Engineer: The target is a SWIM-type domain-containing protein from Methylobacterium: MSEIVFTVRSESDGAQYRLEASRTDRGIRFTCSCAAGLKGAHCQHRLALLLKDTRACVEVIDADVAALHQMAKGSHLMQAVEMMVQAQATVDEAQADLRRAKRVLATMLGG

The starting nanobody, numbered sequentially along its chain, is: EVQLVESGGGVVQPGGSLRLSCVASRIDIDGLHMAWYRQTPGNQRDWLATIFASDSTSYADSVKGRFTVSRDNAKNTVYLQMNSLRPEDTALYYCRDYSTNYWGQGTLVTVSS

The two are predicted to dock like this:
């Protein structure tokens, strides 16, 4: 299977980084040449592409985005992305609950 | 640019049902994580339901058992089936694409007798 390559531009410093995705025996390897990616840490460049956000890409080829998502489908990597999305939804719900509680309290305090 | 267009809102009596649609353009929803939110005047948007790229779903406690999120990738559309509607469900309903953080214009649901 061929390797998929993306080039992204950082908003913070204008630098360009190379992202590479390929199949492995364990699923998918998806690397980024940014400082965080070289250290083996999470980086927003890879996450954005796994969420189909191509706004940082220097050149977008739709077939490459589709191939990345087909390669990632059902993988442990995509399961981790799903966990992150669910966690954000849970935070949103808790914040809404807190806002409702504060409005009830304000009503009681004002008499 | 990506556009999300909600429709299907309207006026319904308590206990009634509505089905909302969110049609996406300039982005393929296959493989996206899509969500529904609602907003009452003077409040921020509240999360209701998410349908993940895997087609698994998650719901806020306030709507579990009454609302069902689904998608039709061929029509590039996400749905919210709302059953057993209550006056407190009256709100402006939005769909959201988590990847680009785009929101639709909203569709109004009014539940009143």
């Amino acid at each position: 299977m061929s390797e998929i390559v993306f080039t992204v531009r950082s908003e913070s410093d204008g630098a360009q980084y190379r992202l590479e995705a390929s199949r492995t025996d364990r699923g998918i390897r998806f690397t980024c040449s940014c400082a965080a990616g070289l250290k083996g840490a999470h980086c927003q460049h890879r996450l954005a592409l796994l969420l189909k956000d191509t706004r940082a890409c220097v050149e977008v080829i739709d077939a490459d985005v589709a191939a990345l998502h087909q390669m990632a489908k059902g993988s442990h990597l995509m399961q981790a992305v799903e966990m992150m999305v669910q966690a954000q939804a849970t935070v949103d719900e808790a914040q809404a609950d807190l806002r409702r509680a504060k409005r009830v309290l304000a009503t009681m305090l004002g008499g | 640019e990506v556009q999300l267009v909600e429709s299907g809102g309207g006026v319904v009596q308590p206990g009634g049902s509505l089905r909302l649609s969110c049609v996406a353009s300039r982005i393929d929803i296959d493989g996206l994580h899509m969500a529904w939110y609602r907003q009452t005047p003077g409040n921020q948007r509240d999360w209701l339901a998410t349908i993940f790229a895997s087609d698994s779903t998650s719901y806020a406690d306030s709507v579990k058992g009454r609302f069902t999120v689904s998608r039709d990738n061929a029509k590039n559309t996400v749905y919210l089936q709302m059953n057993s509607l209550r006056p407190e469900d009256t709100a402006l309903y939005y769909c959201r694409d988590y990847s680009t953080n785009y929101w639709g214009q909203g569709t109004l649901v009014t539940v009143s007798s």

Analyst: All structures here are computed rather than measured, as is every judgment that a mutation strengthens, weakens or preserves binding.

Engineer: What happens with Asp28Gly, Thr50Ser and Thr100Ser in the nanobody?

Analyst: They underperform in silico, with no reliable pose. Originally, Asp28 has no lasting contact, Thr50 grazes the target's Val85 and Ala89, and Thr100 hydrogen-bonds through its backbone to the target's Arg55. Serine could keep that bond, so the contacts leave the loss unexplained.

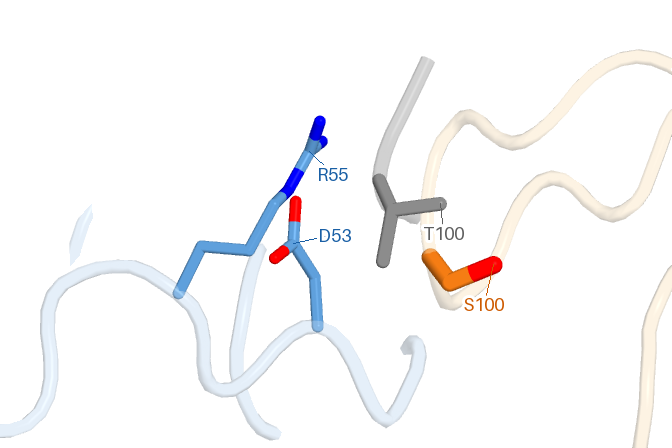
Thr100Ser is shown near Asp53 and Arg55, with the old side chain gray, the new one orange and target residues blue. These views use one predicted model apiece and draw its polar contacts as dashes; the text follows the consensus of the predictions, so the two can differ.

Engineer: And Gly31Tyr, His33Met and Phe52Asn?

Analyst: These are predicted to be deleterious, and placement becomes uncertain. His33 in CDR1 and Phe52 in CDR2 both rest on the target's helix at Glu82 and Val85. Removing both rings may weaken that packing.

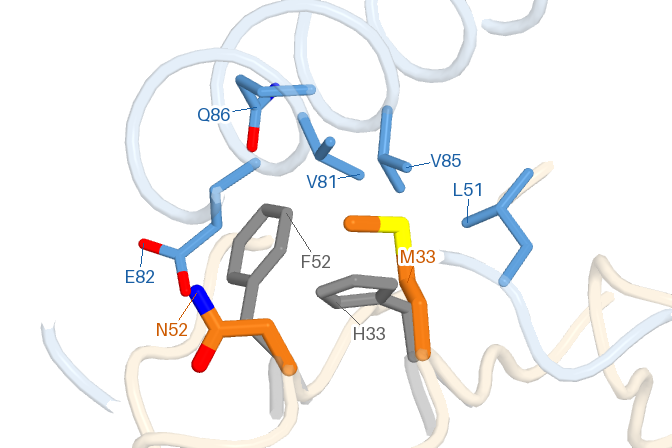
His33Met and Phe52Asn are overlaid on the earlier pose near target Glu82, Val85 and Gln86.

Engineer: What about Ile27Trp, Asp30Thr and Ser54Leu?

Analyst: The variant comes out behind in the prediction, without a dependable pose. Ser54's side chain hydrogen-bonds to the target's Glu82, which leucine's cannot do, though either CDR1 mutation could also contribute.

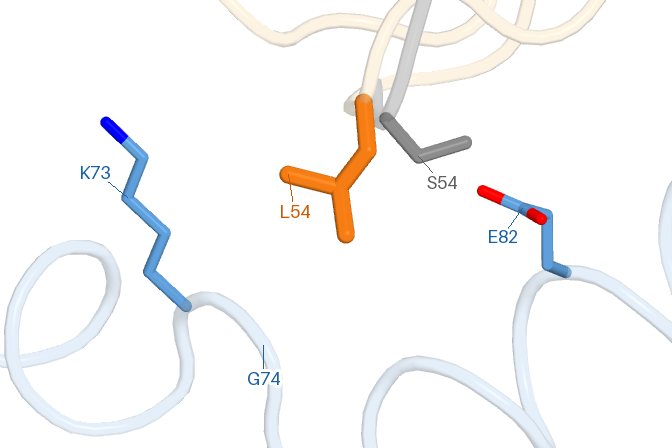
Ser54Leu is overlaid on the earlier pose beside target Lys73, Gly74 and Glu82.

Engineer: How do Leu32Phe and Phe52Glu fare?

Analyst: They underperform in silico and yield no trustworthy complex. Leu32 originally leans on the target's Lys52. Glutamate at nanobody position 52 replaces a packing ring with negative charge near the target's Glu82, plausibly causing repulsion.

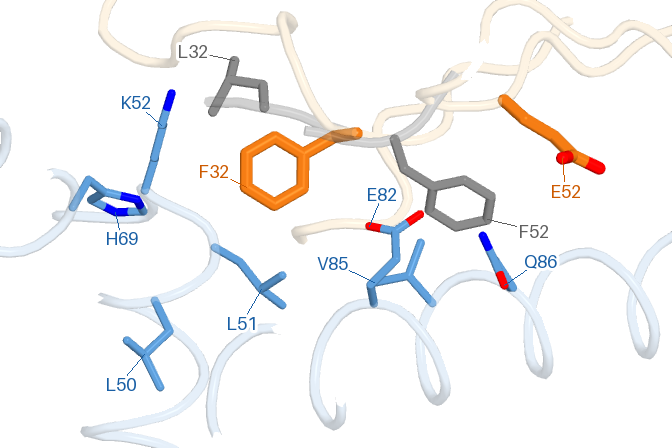
Leu32Phe and Phe52Glu appear with target Lys52, Glu82, Val85 and Gln86.

Engineer: Suppose the step is Ser54Thr with Ser99Asp?

Analyst: The prediction puts it behind, with the pose unresolved. Ser99 in CDR3 packs against the target's Leu51 and hydrogen-bonds to its backbone, a spot that may not suit a charge. Threonine keeps the hydroxyl at 54 but adds branching.

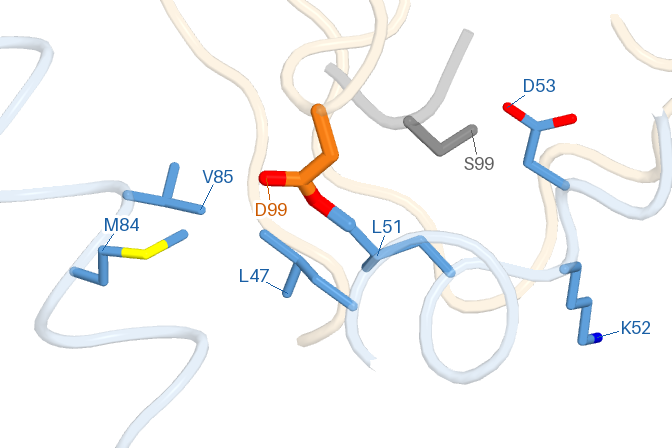
Ser99Asp is drawn near target Leu51, Lys52 and Asp53.

Engineer: And Asp28Asn with Tyr98Asp?

Analyst: That pair is predicted to be deleterious, with no convincing placement. Tyr98 covers the target's Val85, and a small charged group is probably a poor partner for that hydrophobic surface.

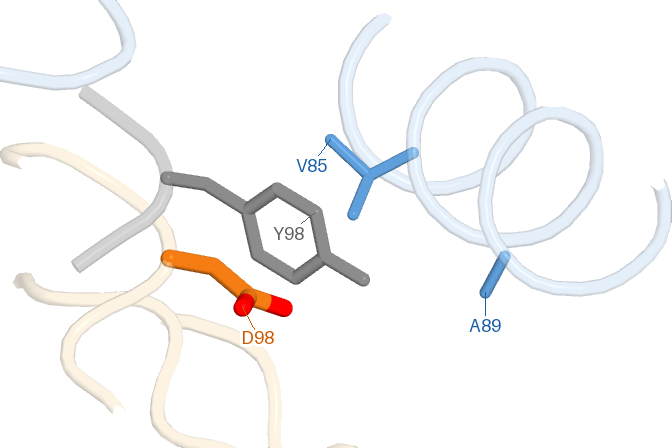
Tyr98Asp is shown facing target Val85 and Ala89.

Engineer: What do Leu32Gly and Ser99Leu do?

Analyst: They underperform in silico, leaving the pose in doubt. Glycine removes the side chain that meets the target's Lys52, while leucine may crowd the target's Leu51. The starting sequence remains the working design.

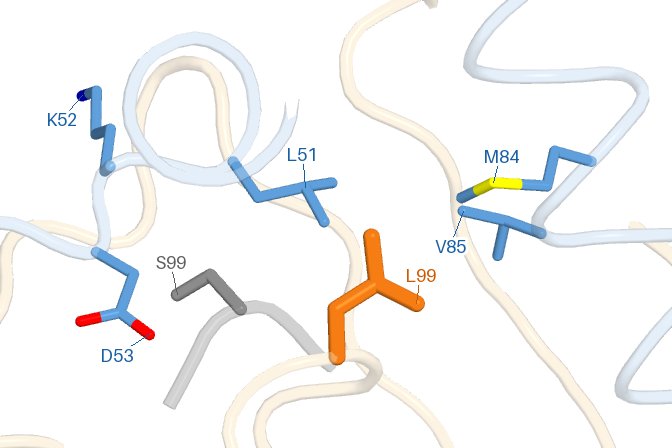
Ser99Leu is overlaid on the earlier pose near target Leu51 and Val85.

Engineer: What about Asp28Ser, His33Phe and Tyr98Trp?

Analyst: This set outperforms in silico and becomes the working design. Phe33 keeps histidine's contacts and adds the target's Leu51 and Val81. Trp98 still covers Val85 and also reaches the target's Leu51 and Gln88. Ser28 makes no stable contact. Broader hydrophobic packing may outweigh what the framework loses: Tyr37's contacts with target Asp92, and Asp46's with target Ala96.

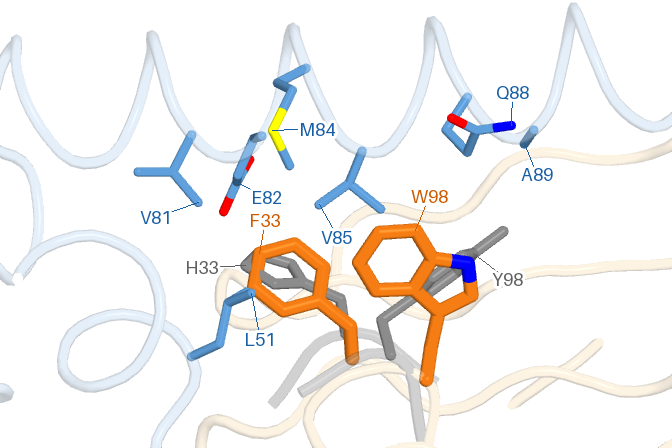
His33Phe and Tyr98Trp appear with target Leu51, Val81, Val85 and Gln88.

Engineer: From there, Gly31Asp and Ser58Asn?

Analyst: They come out far behind in the prediction, with no reliable pose. Gly31 only brushes the target's Lys52 and may leave little room for a side chain. Ser58 hydrogen-bonds to the target's Gln86, a bond the longer asparagine might misalign.

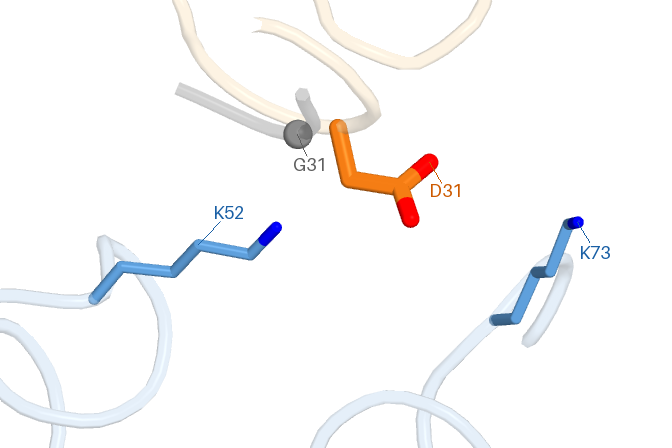
Gly31Asp is drawn near target Lys52 and Lys73.

Engineer: How about Leu32Tyr, Ser99Ala and Tyr102Lys?

Analyst: Together they underperform in silico. Tyr32 and Ala99 keep their predecessors' packing on the target's Lys52 and Leu51, but Lys102 loses tyrosine's light touch on the target's Arg55. Although Phe33 gains target Met78, framework Asp46 loses its salt bridge to target Arg99, which may explain the decline.

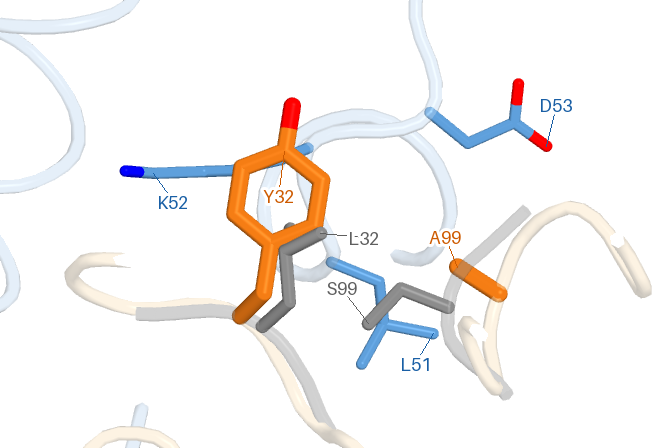
Ser99Ala and Leu32Tyr are shown beside target Leu51, Lys52 and Asp53.

Engineer: And Asp30Gly, Gly31Asn and Phe33Asn?

Analyst: These are predicted to be strongly deleterious, and no credible pose emerges. Asparagine is small and polar, so it probably cannot replace Phe33 against the target's Leu51, Val81 and Val85. Two glycine exchanges could also reshape CDR1, where Asp30's backbone bonds to the target's Lys52.

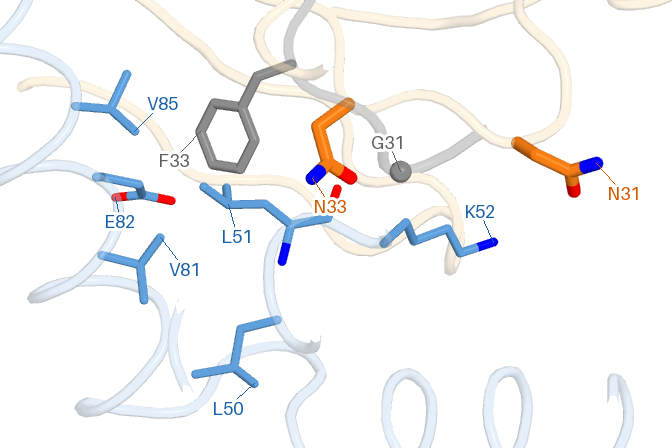
Phe33Asn and Gly31Asn appear with target Leu51, Lys52, Val81 and Val85.

Engineer: What follows from Ser54Tyr and Ser56Gly?

Analyst: The pair comes out ahead in the prediction and joins the working design. Position 54 gives up its bonds to the target's Glu82 and reaches a new patch. Tyr54 packs on the target's His69, Lys73 and Met78, hydrogen-bonding to His69's side chain and the backbones of His69 and Lys73. Phe33 also gains Met78. Gly56 drops serine's faint contact with Glu82 and might help the loop turn.

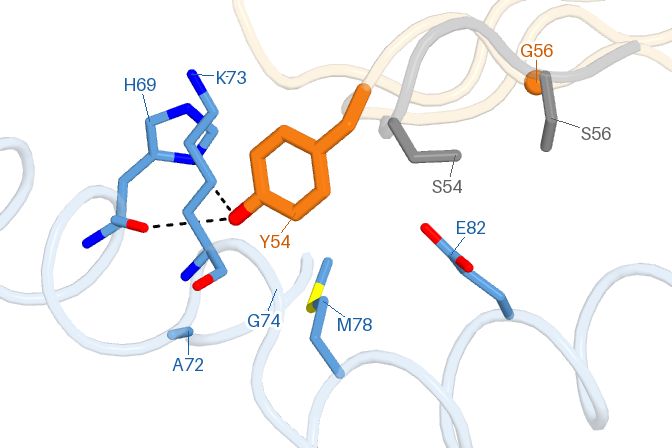
Ser54Tyr and Ser56Gly are drawn with target His69, Lys73, Met78 and Glu82.

Engineer: Then Leu32Phe, Tyr54Phe and Tyr102Phe?

Analyst: They underperform badly in silico, with placement uncertain. Phe54 keeps the ring but lacks the hydroxyl, suggesting that hydrogen bonding near the target's His69 matters. However, Leu32Phe also features in an earlier losing step.

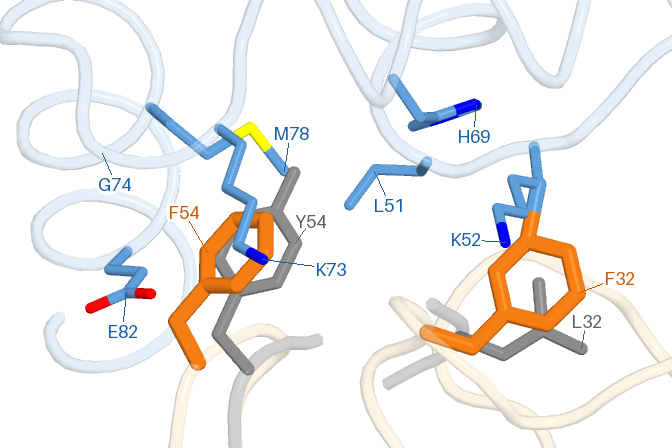
Tyr54Phe and Leu32Phe are shown near target Lys52, His69, Lys73 and Met78.

Engineer: What about Phe52Tyr, Tyr54Gly and Tyr102Ser?

Analyst: The prediction puts them far behind, without a dependable pose. Glycine removes Tyr54's side chain altogether, likely vacating its patch. Tyr52 also adds a hydroxyl where phenylalanine packs on the target's Glu82 and Gln86.

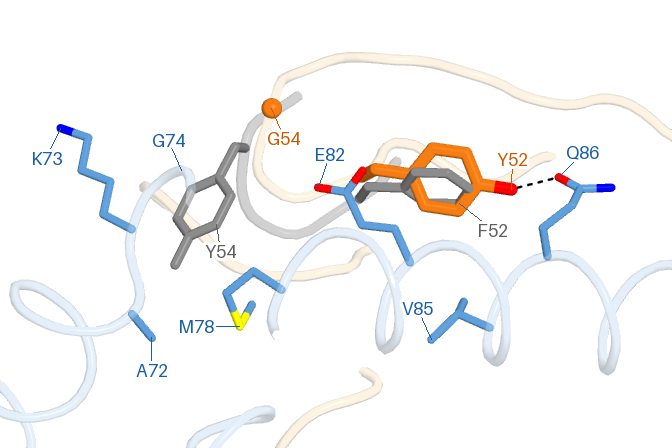
Tyr54Gly and Phe52Tyr appear with target Lys73, Met78, Glu82 and Gln86.

Engineer: And Ile29Val with Ser99Gly?

Analyst: This step is predicted to be beneficial, and both mutations enter the working design. Position 29 has no persistent contact before or after. Gly99 trades serine's packing on the target's Leu51 for glancing contacts with Leu51, Asp53 and Arg55. Trp98 now settles against Leu51, and Ser28's backbone gains a hydrogen bond to the target's Lys52. Smaller residues may let both loops sit better.

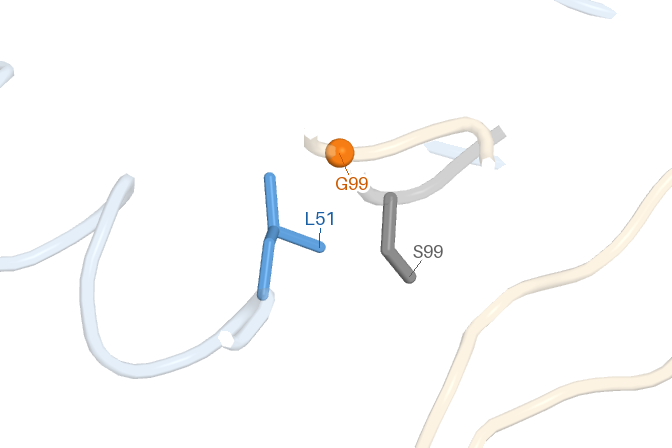
Ser99Gly is drawn beside target Leu51.

Engineer: How do Phe33Leu and Tyr54Pro fare?

Analyst: They underperform heavily in silico, leaving no trustworthy pose. Leucine is hydrophobic but may not span Phe33's patch, from the target's Leu51 to Met78 and Val85. Proline lacks Tyr54's aromatic ring and hydroxyl, and constrains the backbone.

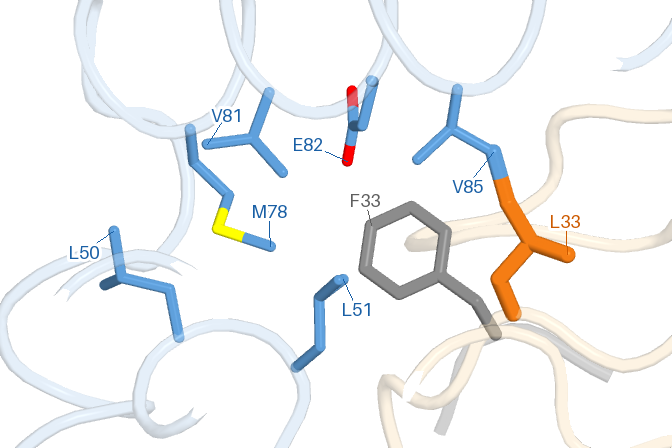
Phe33Leu is shown among target Leu51, Met78, Val81 and Val85.

Engineer: Which design is best overall?

Analyst: The one carrying Asp28Ser, Ile29Val, His33Phe, Ser54Tyr, Ser56Gly, Tyr98Trp and Ser99Gly. It comes out far ahead of the start in the prediction, with a confidently modelled interface: EVQLVESGGGVVQPGGSLRLSCVASRISVDGLFMAWYRQTPGNQRDWLATIFAYDGTSYADSVKGRFTVSRDNAKNTVYLQMNSLRPEDTALYYCRDWGTNYWGQGTLVTVSS

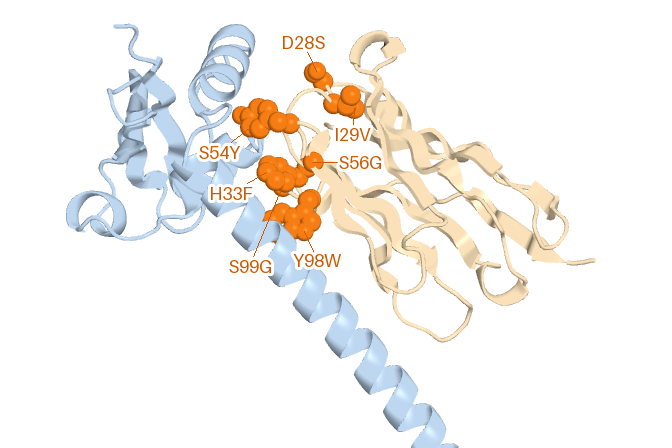
The final complex shows the target in pale blue, the nanobody in pale orange and the changed side chains as orange spheres.

Engineer: What does this target want from a binder?

Analyst: Every step combines mutations, so individual roles are inferred. The predictions favor large aromatics, Phe33 and Trp98, over the target's Leu51, Met78, Val81, Met84 and Val85, with Phe52 alongside. At 54 they favor tyrosine, which both packs and hydrogen-bonds around the target's His69 and Lys73. Glycine appears to suit 31, 56 and 99.

The favored design also keeps CDR1 backbone bonds and Leu32 against the target's Lys52, and Ser58 bonded to the target's Gln86. In the framework, Trp47 packs on target Ala89 and Glu93, while Asp46 pairs with target Arg99.

The predictions discourage acidic residues at 52, 98 or 99, losing the ring at 33, and replacing Tyr54.